# A minibinder against a nuclear transport factor 2 family protein

The binder covers a helix and the neighboring strands and loops of a nuclear transport factor 2 family protein from the Rhizobium/Agrobacterium group. The helix is rich in charged side chains, while the strands offer a nonpolar patch. All outcomes here are predictions drawn from computed structures of the complex, and neither has been measured.

Target sequence: MTERQSILEPVAKQLDAYNAKNIEAFMEQWAPDCRIYAFPDTLLADGTAEIRSRHIERFREPDLHGRLIARHITGNMVTDIECVTRNFPEGKGEIDVLCLYEIERGKIARAWFKMGEKRLLG

Starting binder, 80 residues: GITRREAEAIFEKRARYAQRTRNAREAMRQVREIRRLFRRGASPEEILEAKRRLQPRLSGPAEMLFDSIADNFLAALRAE

Predicted starting complex, target first:
Amino acid sequence: MTERQSILEPVAKQLDAYNAKNIEAFMEQWAPDCRIYAFPDTLLADGTAEIRSRHIERFREPDLHGRLIARHITGNMVTDIECVTRNFPEGKGEIDVLCLYEIERGKIARAWFKMGEKRLLG
Amino acid sequence: GITRREAEAIFEKRARYAQRTRNAREAMRQVREIRRLFRRGASPEEILEAKRRLQPRLSGPAEMLFDSIADNFLAALRAE
Repeated sequence: MTERQSILEPVAKQLDAYNAKNIEAFMEQWAPDCRIYAFPDTLLADGTAEIRSRHIERFREPDLHGRLIARHITGNMVTDIECVTRNFPEGKGEIDVLCLYEIERGKIARAWFKMGEKRLLG
Repeated sequence: GITRREAEAIFEKRARYAQRTRNAREAMRQVREIRRLFRRGASPEEILEAKRRLQPRLSGPAEMLFDSIADNFLAALRAE
């Protein structure tokens, strides 16, 4: 597996698993001491148990779907630009998301998300 | 899923961490209402209605943190 492949693969697999709502395949992509932040420094989830719990709930959303717009590699970082369809409390909508993933030893060690404007559909 | 004890533990961990930033303090202030409902035996539907009312008051990282902690309480109720 090339260095580039080992950086891209966990991010690509986690998005596929997210869109399939496959919690086990999703969790396989995260490092044991992983963390999720709201950019820049608001801790959302600390470790695999919290990340799993967060995504079990998220995967209940029937219209959940992350559409990849662009993906770039910088060193051990992957940047995804996505448009995510969500079932928000106030209704179905879309939101643009800047996603940053830091990869260590072929796993996602940290992620940062910055949400753009929410657009309600319907 | 997660248990009621785990959801409470996550809330407490985030509350202690939240003292470090204004966004996190604001979020945790609002999520205390969700916790109050949870502790009083609210249904998942009641938690969802509270999220509808409270979440739009927040934006950016504060909204994301609120959503995350509230969903842990909701997940615990649904696992019962």

Helix 4 of the binder makes most of the starting contacts. Its Met64 rests on the target's Ala38, Leu44, Phe113 and Met115, and its Asp67 pairs with the target's Arg58 and Arg86. Helix 1 meets the target's Leu43 and Glu50, and helix 3 reaches the target's Pro89.

All edits are to the binder. Each mutant is built on and compared with the parent sequence, meaning the best design up to that point.

## Along the target's helix

Tyr17Arg/Asp71Asn/Asn72Gln ranks far worse than the start and is dropped. In the parent sequence, Tyr17 lies against the target's Leu43, Asp71 against its Glu57, and Asn72 hydrogen bonds to its Ser53. The mutant has no reliable placement on the target, so its contacts cannot be read and no single edit can be blamed.

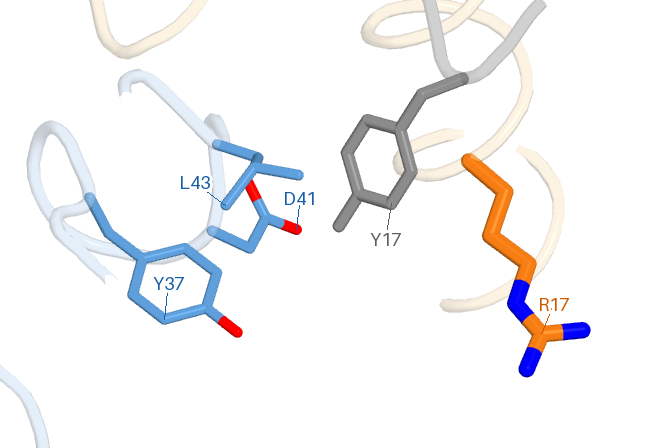
Tyr17Arg near the target's Tyr37, Asp41 and Leu43, with the mutant overlaid on the earlier pose and the old side chain gray, the new one orange and target residues blue. The close-ups each come from a single predicted structure, whose polar contacts are dashed; only those that persist from model to model count as bonds in the text.

Asn72Phe/Ala75Asp is predicted to improve binding and becomes the parent sequence. Phe72 gives up the hydrogen bond to the target's Ser53 and spreads its ring over the target's Glu50, Ser53 and Arg54. Where Ala75 only grazed the target's Glu57, Asp75 supplies a hydrogen bond to that serine and a backbone one to the glutamate, despite their like charges. The pair plausibly covers more surface while keeping the serine satisfied.

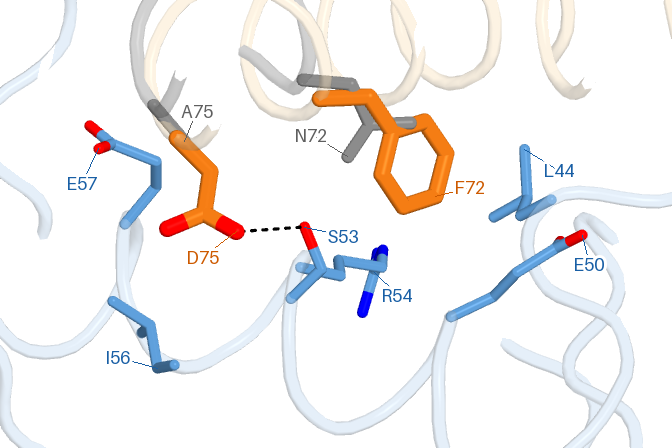
Asn72Phe/Ala75Asp with the target's Glu50, Ser53, Arg54 and Glu57.

Gly1Pro/Ile2Arg ranks worse. At the binder's N-terminus, Pro1 gains contact with the target's Glu50 and Ser53, including a backbone hydrogen bond to the serine, while position 2 shifts from that serine to the target's Ile56. These contacts do not explain the decline.

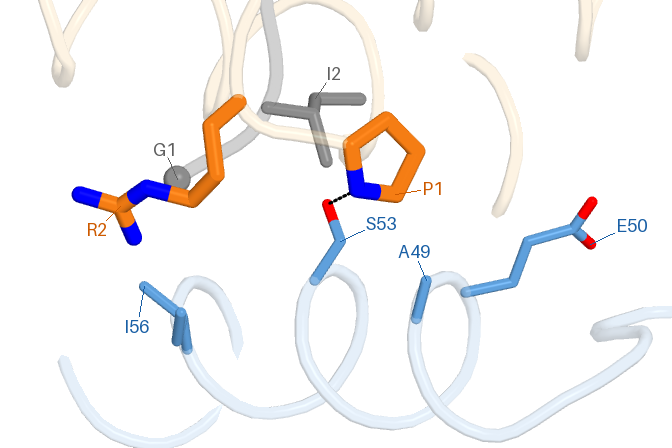
Gly1Pro/Ile2Arg near the target's Glu50, Ser53 and Ile56, with the old binder overlaid on the new pose.

Gln19His/Asp71Asn ranks better, and both edits are kept. Position 19 in helix 1 has no lasting target contact with either side chain. Asn71 stays against the target's Glu57 but lacks the aspartate's negative charge, so relief of repulsion is the likelier explanation, though it is not tested alone. The binder's Tyr17 leaves the target's Leu43, and its Asp75 loses both the backbone bond and the close charge approach to the target's Glu57.

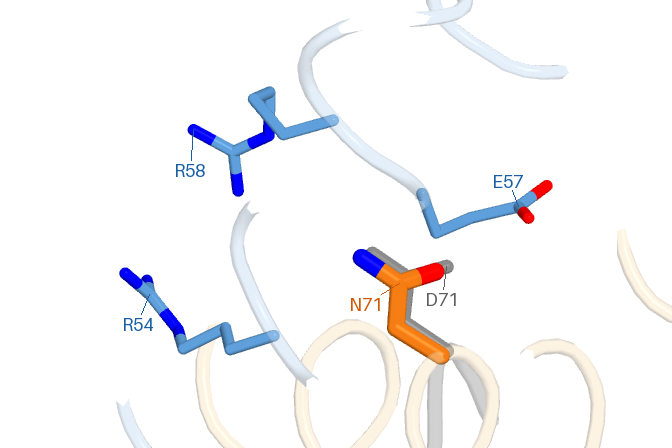
Asp71Asn beside the target's Arg54, Glu57 and Arg58.

Ile10Val/Asn71Lys is predicted to impair binding greatly. Val10 in helix 1 still touches the target's Glu50, although the binder's Lys13 loses its salt bridge there. Lys71 might seem a natural partner for the target's Glu57, yet it forms no salt bridge and brings its charge near the target's Arg58 and Arg86, probably an unfavorable setting.

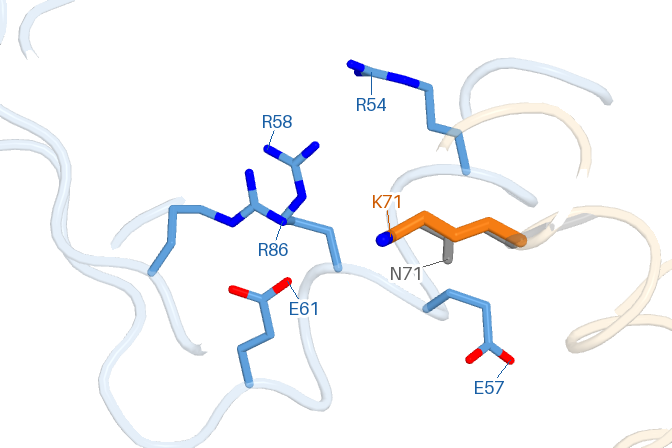
Asn71Lys among the target's Glu57, Arg58 and Arg86.

Ile10Lys/Pro61Leu/Asn71Asp also ranks far worse. Lys10 gains a salt bridge to the target's Glu50 while the binder's Lys13 loses its own. At the start of helix 4, Leu61 touches the target's Thr42, whereas the proline touched its Ala38. Asp71 again puts negative charge beside the target's Glu57. Together with the lysine mutant, this suggests that position 71 prefers to be neutral.

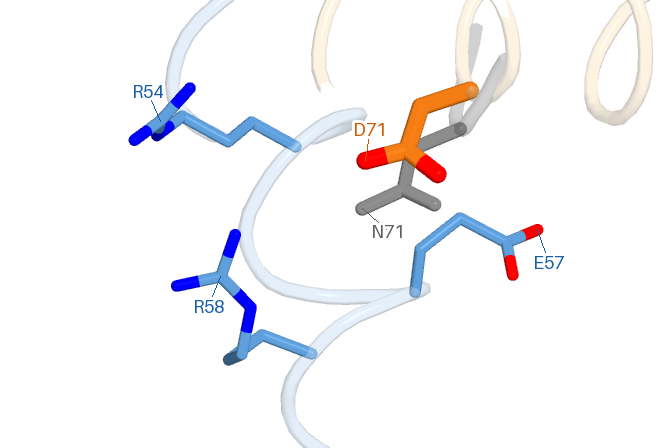
Asn71Asp facing the target's Arg54, Glu57 and Arg58.

With Pro56Lys/Phe72Ser, the design ranks worse. Pro56 in helix 3 lay against the target's Glu90, but the lysine finds no stable partner. Ser72 only brushes the target's Ser53, replacing the ring's broad contact with neither bulk nor a hydrogen bond. The binder's Glu63 also loses its salt bridge to the target's Lys118, so the cost could arise in several places.

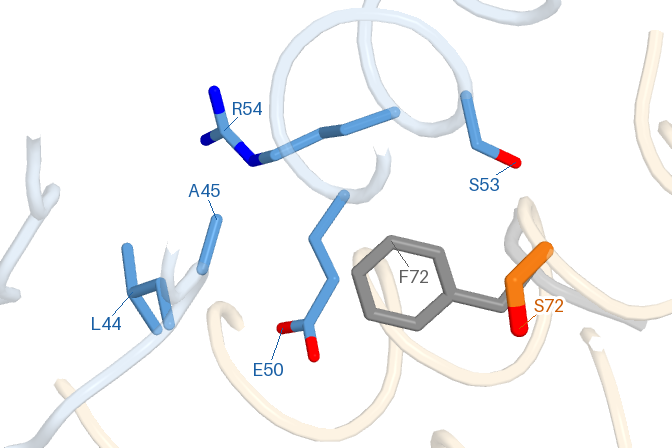
Phe72Ser over the target's Glu50, Ser53 and Arg54.

## The rim of the interface

Ile10His/Arg78Trp is predicted to impair binding. His10 keeps the contact with the target's Glu50. Near the end of helix 4, Trp78 still lies on the target's Arg60 and removes the like charge there, but it reduces a salt bridge with the target's Glu57 to a hydrogen bond. The binder's Lys13 and Asp67 also lose bridges to the target's Asp46 and Arg86, respectively. Weaker charge pairing may account for the result.

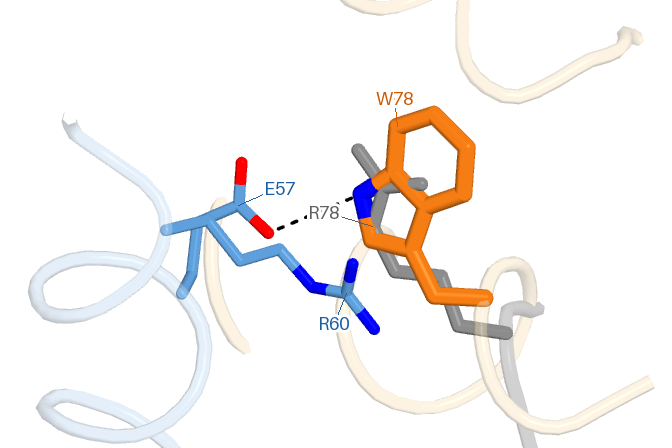
Arg78Trp with the target's Glu57 and Arg60.

Gly1Pro/Gln55Tyr/Leu74Lys ranks far below the parent sequence. Pro1, like the glycine, hardly reaches the target's Ile56. Tyr55 widens a helix 3 contact from the target's Pro89 to its Phe88 and Glu90 as well, and Lys74 lies against the target's Glu57 as the leucine did, without a salt bridge. Meanwhile the binder's Asp67 and Ser68 lose their bonds to the target's Arg86 and Arg54, respectively. Extra rim contact may come at the center's expense.

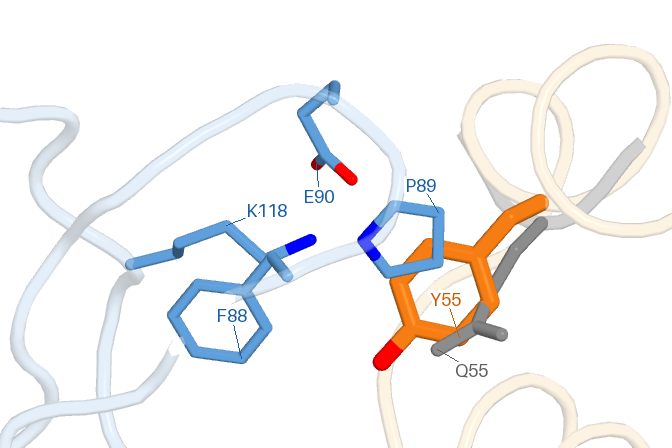
Gln55Tyr at the target's Phe88, Pro89 and Glu90.

Gly1Leu/Gln55Lys/Arg78Lys brings a large predicted loss in binding. Leu1 adds no real contact, and Lys55 lets go of the target's Pro89. Lys78 preserves the salt bridge to the target's Glu57 but no longer rests on its Arg60, whose like charge remains close. The binder's Lys51 and Pro56 also leave the target's Pro89 and Glu90, suggesting that the rim has loosened.

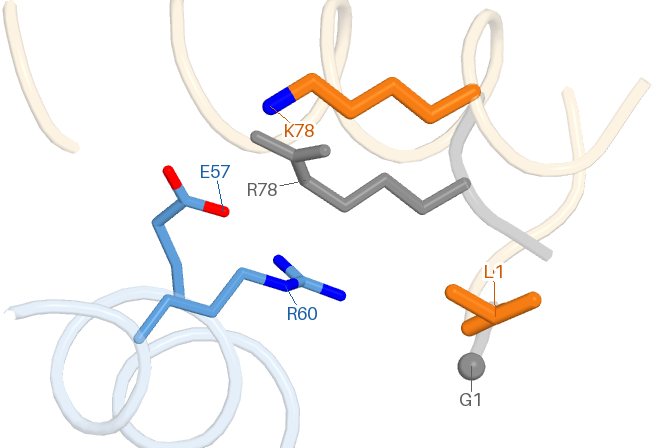
Arg78Lys/Gly1Leu, with the target's Glu57 and Arg60 drawn.

Ile10Leu/Leu74Ile ranks worse, although each edit only swaps isomers. Position 10 still meets the target's Glu50, and position 74 its Glu57. The contacts offer no clear reason, though side-chain shape or isoleucine's lower helix preference at position 74 could matter.

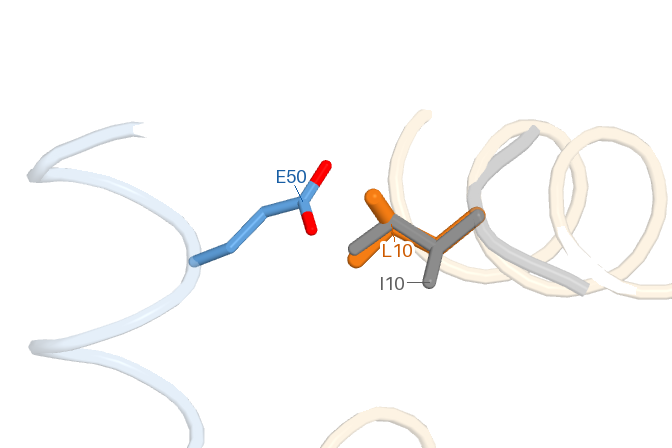
Ile10Leu against the target's Glu50.

## The middle of helix 4 and the face of helix 1

Ser68Thr/Phe72Asp/Asp75Ala is predicted to impair binding. Thr68 retains the hydrogen bond to the target's Arg54 and adds packing against it. Asp72 trades the ring's coverage for a hydrogen bond to the target's Ser53, taking over that role from position 75, where the alanine now touches the target's Glu57. The binder's Leu74 loses contact with that glutamate. This mutant alone cannot separate the three effects.

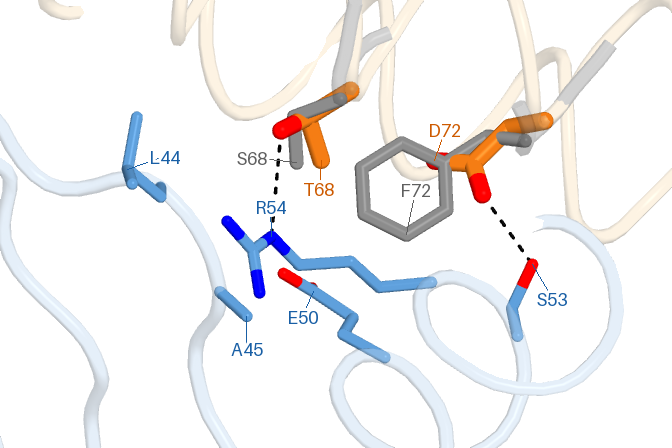
Phe72Asp/Ser68Thr near the target's Leu44, Glu50, Ser53 and Arg54.

Glu63Leu/Ser68Met/Leu74Ala ranks far worse. Leu63 escapes the like charge of the target's Glu90 but forfeits the salt bridge to its Lys118. Met68 packs against the target's Leu44 and Arg54 in place of the serine's hydrogen bond, and Ala74 falls short of the target's Glu57. The new nonpolar contact apparently does not repay these losses along helix 4.

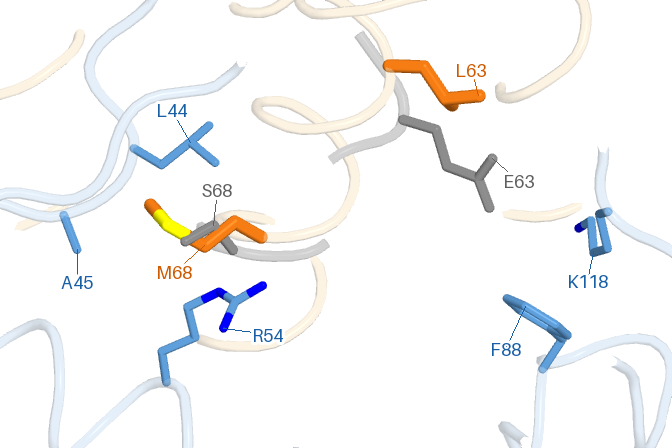
Ser68Met/Glu63Leu with the target's Leu44, Arg54 and Lys118.

Lys13Arg/Asn23Pro/Ser43Thr ranks better and becomes the parent sequence. Arg13 in helix 1 bridges only to the target's Glu50, whereas the lysine also reached its Asp46. Pro23 in helix 2 just skims the target's Thr42, and the binder's loop position 43 stays clear of the target. The binder's Pro61 and Arg78 gain packing on the target's Thr42 and Glu57, respectively. The edited residues' contacts do not explain the gain, which may reflect a subtle change in the binder's shape.

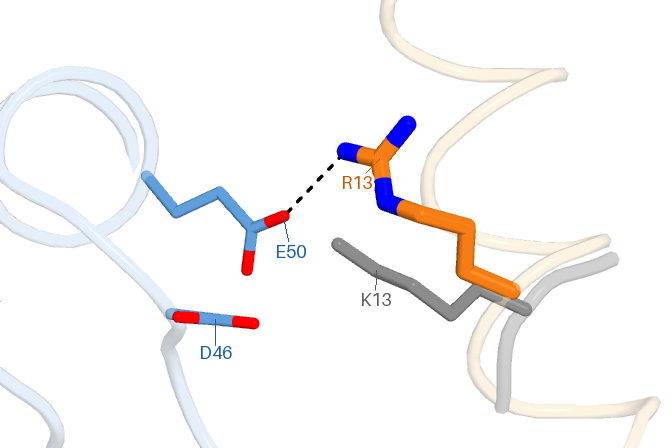
Lys13Arg beside the target's Asp46 and Glu50.

Phe72Asp/Asp75Ala leaves predicted binding about the same, so the parent sequence is retained. Asp72 again takes over the hydrogen bond to the target's Ser53, while Ala75 lies against its Ile56 and Glu57. The ring is thus dispensable in this arrangement. That casts suspicion on Ser68Thr in the earlier mutant with this pair, although the parent sequence has since changed.

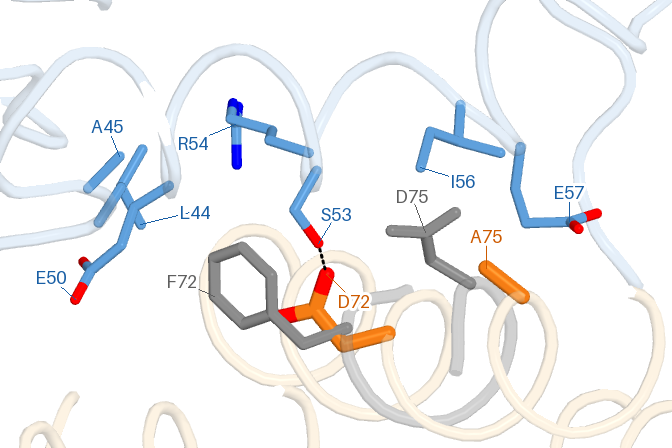
Phe72Asp/Asp75Ala around the target's Ser53, Arg54, Ile56 and Glu57.

Ser68Arg/Phe72Tyr/Asp75Gln is predicted to impair binding severely. Arg68 replaces the hydrogen bond to the target's Arg54 with one to its Ser53, and presses against its Leu44 and Arg54. Tyr72 keeps the target's Glu50 and Ser53 but loses that arginine, while Gln75 also bonds to the serine. The binder's Ile10 leaves the target's Glu50, and its Met64 leaves the target's Phe113. The larger side chains may be pushing the surfaces apart.

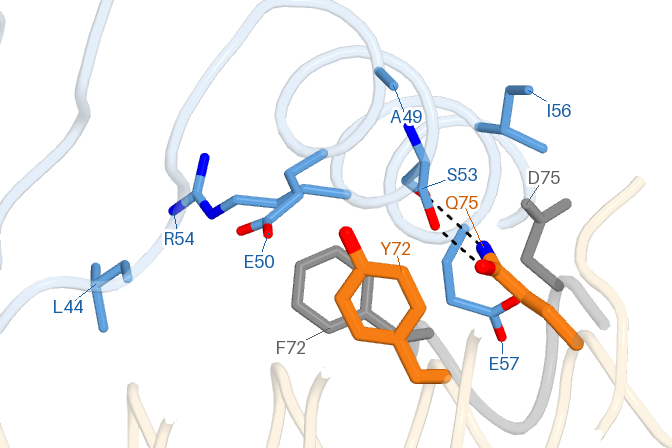
Phe72Tyr/Asp75Gln near the target's Glu50, Ser53, Arg54 and Glu57.

## The whole interface

The best design carries Lys13Arg/Gln19His/Asn23Pro/Ser43Thr/Asp71Asn/Asn72Phe/Ala75Asp. It ranks far better than the start, and its interface is predicted with confidence.

Final binder: GITRREAEAIFERRARYAHRTRPAREAMRQVREIRRLFRRGATPEEILEAKRRLQPRLSGPAEMLFDSIANFFLDALRAE

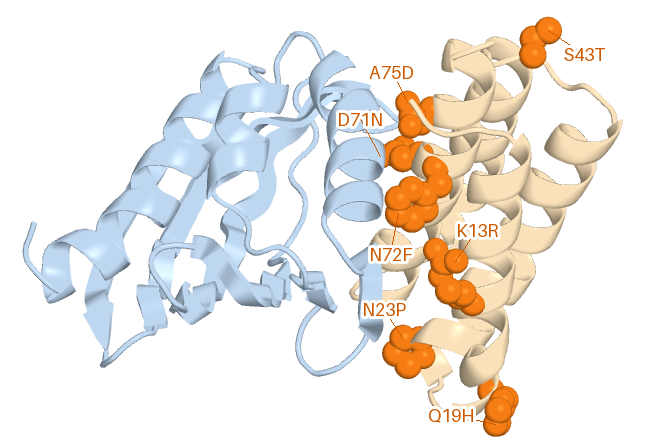
The final complex, with the target pale blue, the binder pale orange and side chains that differ from the start as orange spheres.

## What this target wants from a binder

The predictions favor a binder that engages both the target's helix and its strands. Nonpolar Met64 and Leu65 of the binder cover the patch around the target's Leu44, and acidic Asp67 meets the target's Arg58 and Arg86. These three are never edited, so their importance is inferred from contacts.

Further along helix 4, the favored side chains are a small hydrogen-bonding serine at 68, a neutral asparagine at 71, leucine at 74 and arginine at 78, the last pairing with the target's Glu57. Positions 72 and 75 are best considered together: Phe72 with Asp75 and Asp72 with Ala75 rank similarly, each offering an aspartate to the target's Ser53.

At the edges, the best design keeps Ile10 and basic residues at 13 and 14 by the target's Glu50, Gln55 on its Pro89, and Glu63 opposite its Lys118.

The predictions argue against charge at binder position 71, extra bulk at 68 and replacement of Ile10, and added contact at the N-terminus or in helix 3 is no guarantee of a gain. Every mutant combines edits, so these preferences remain inferences.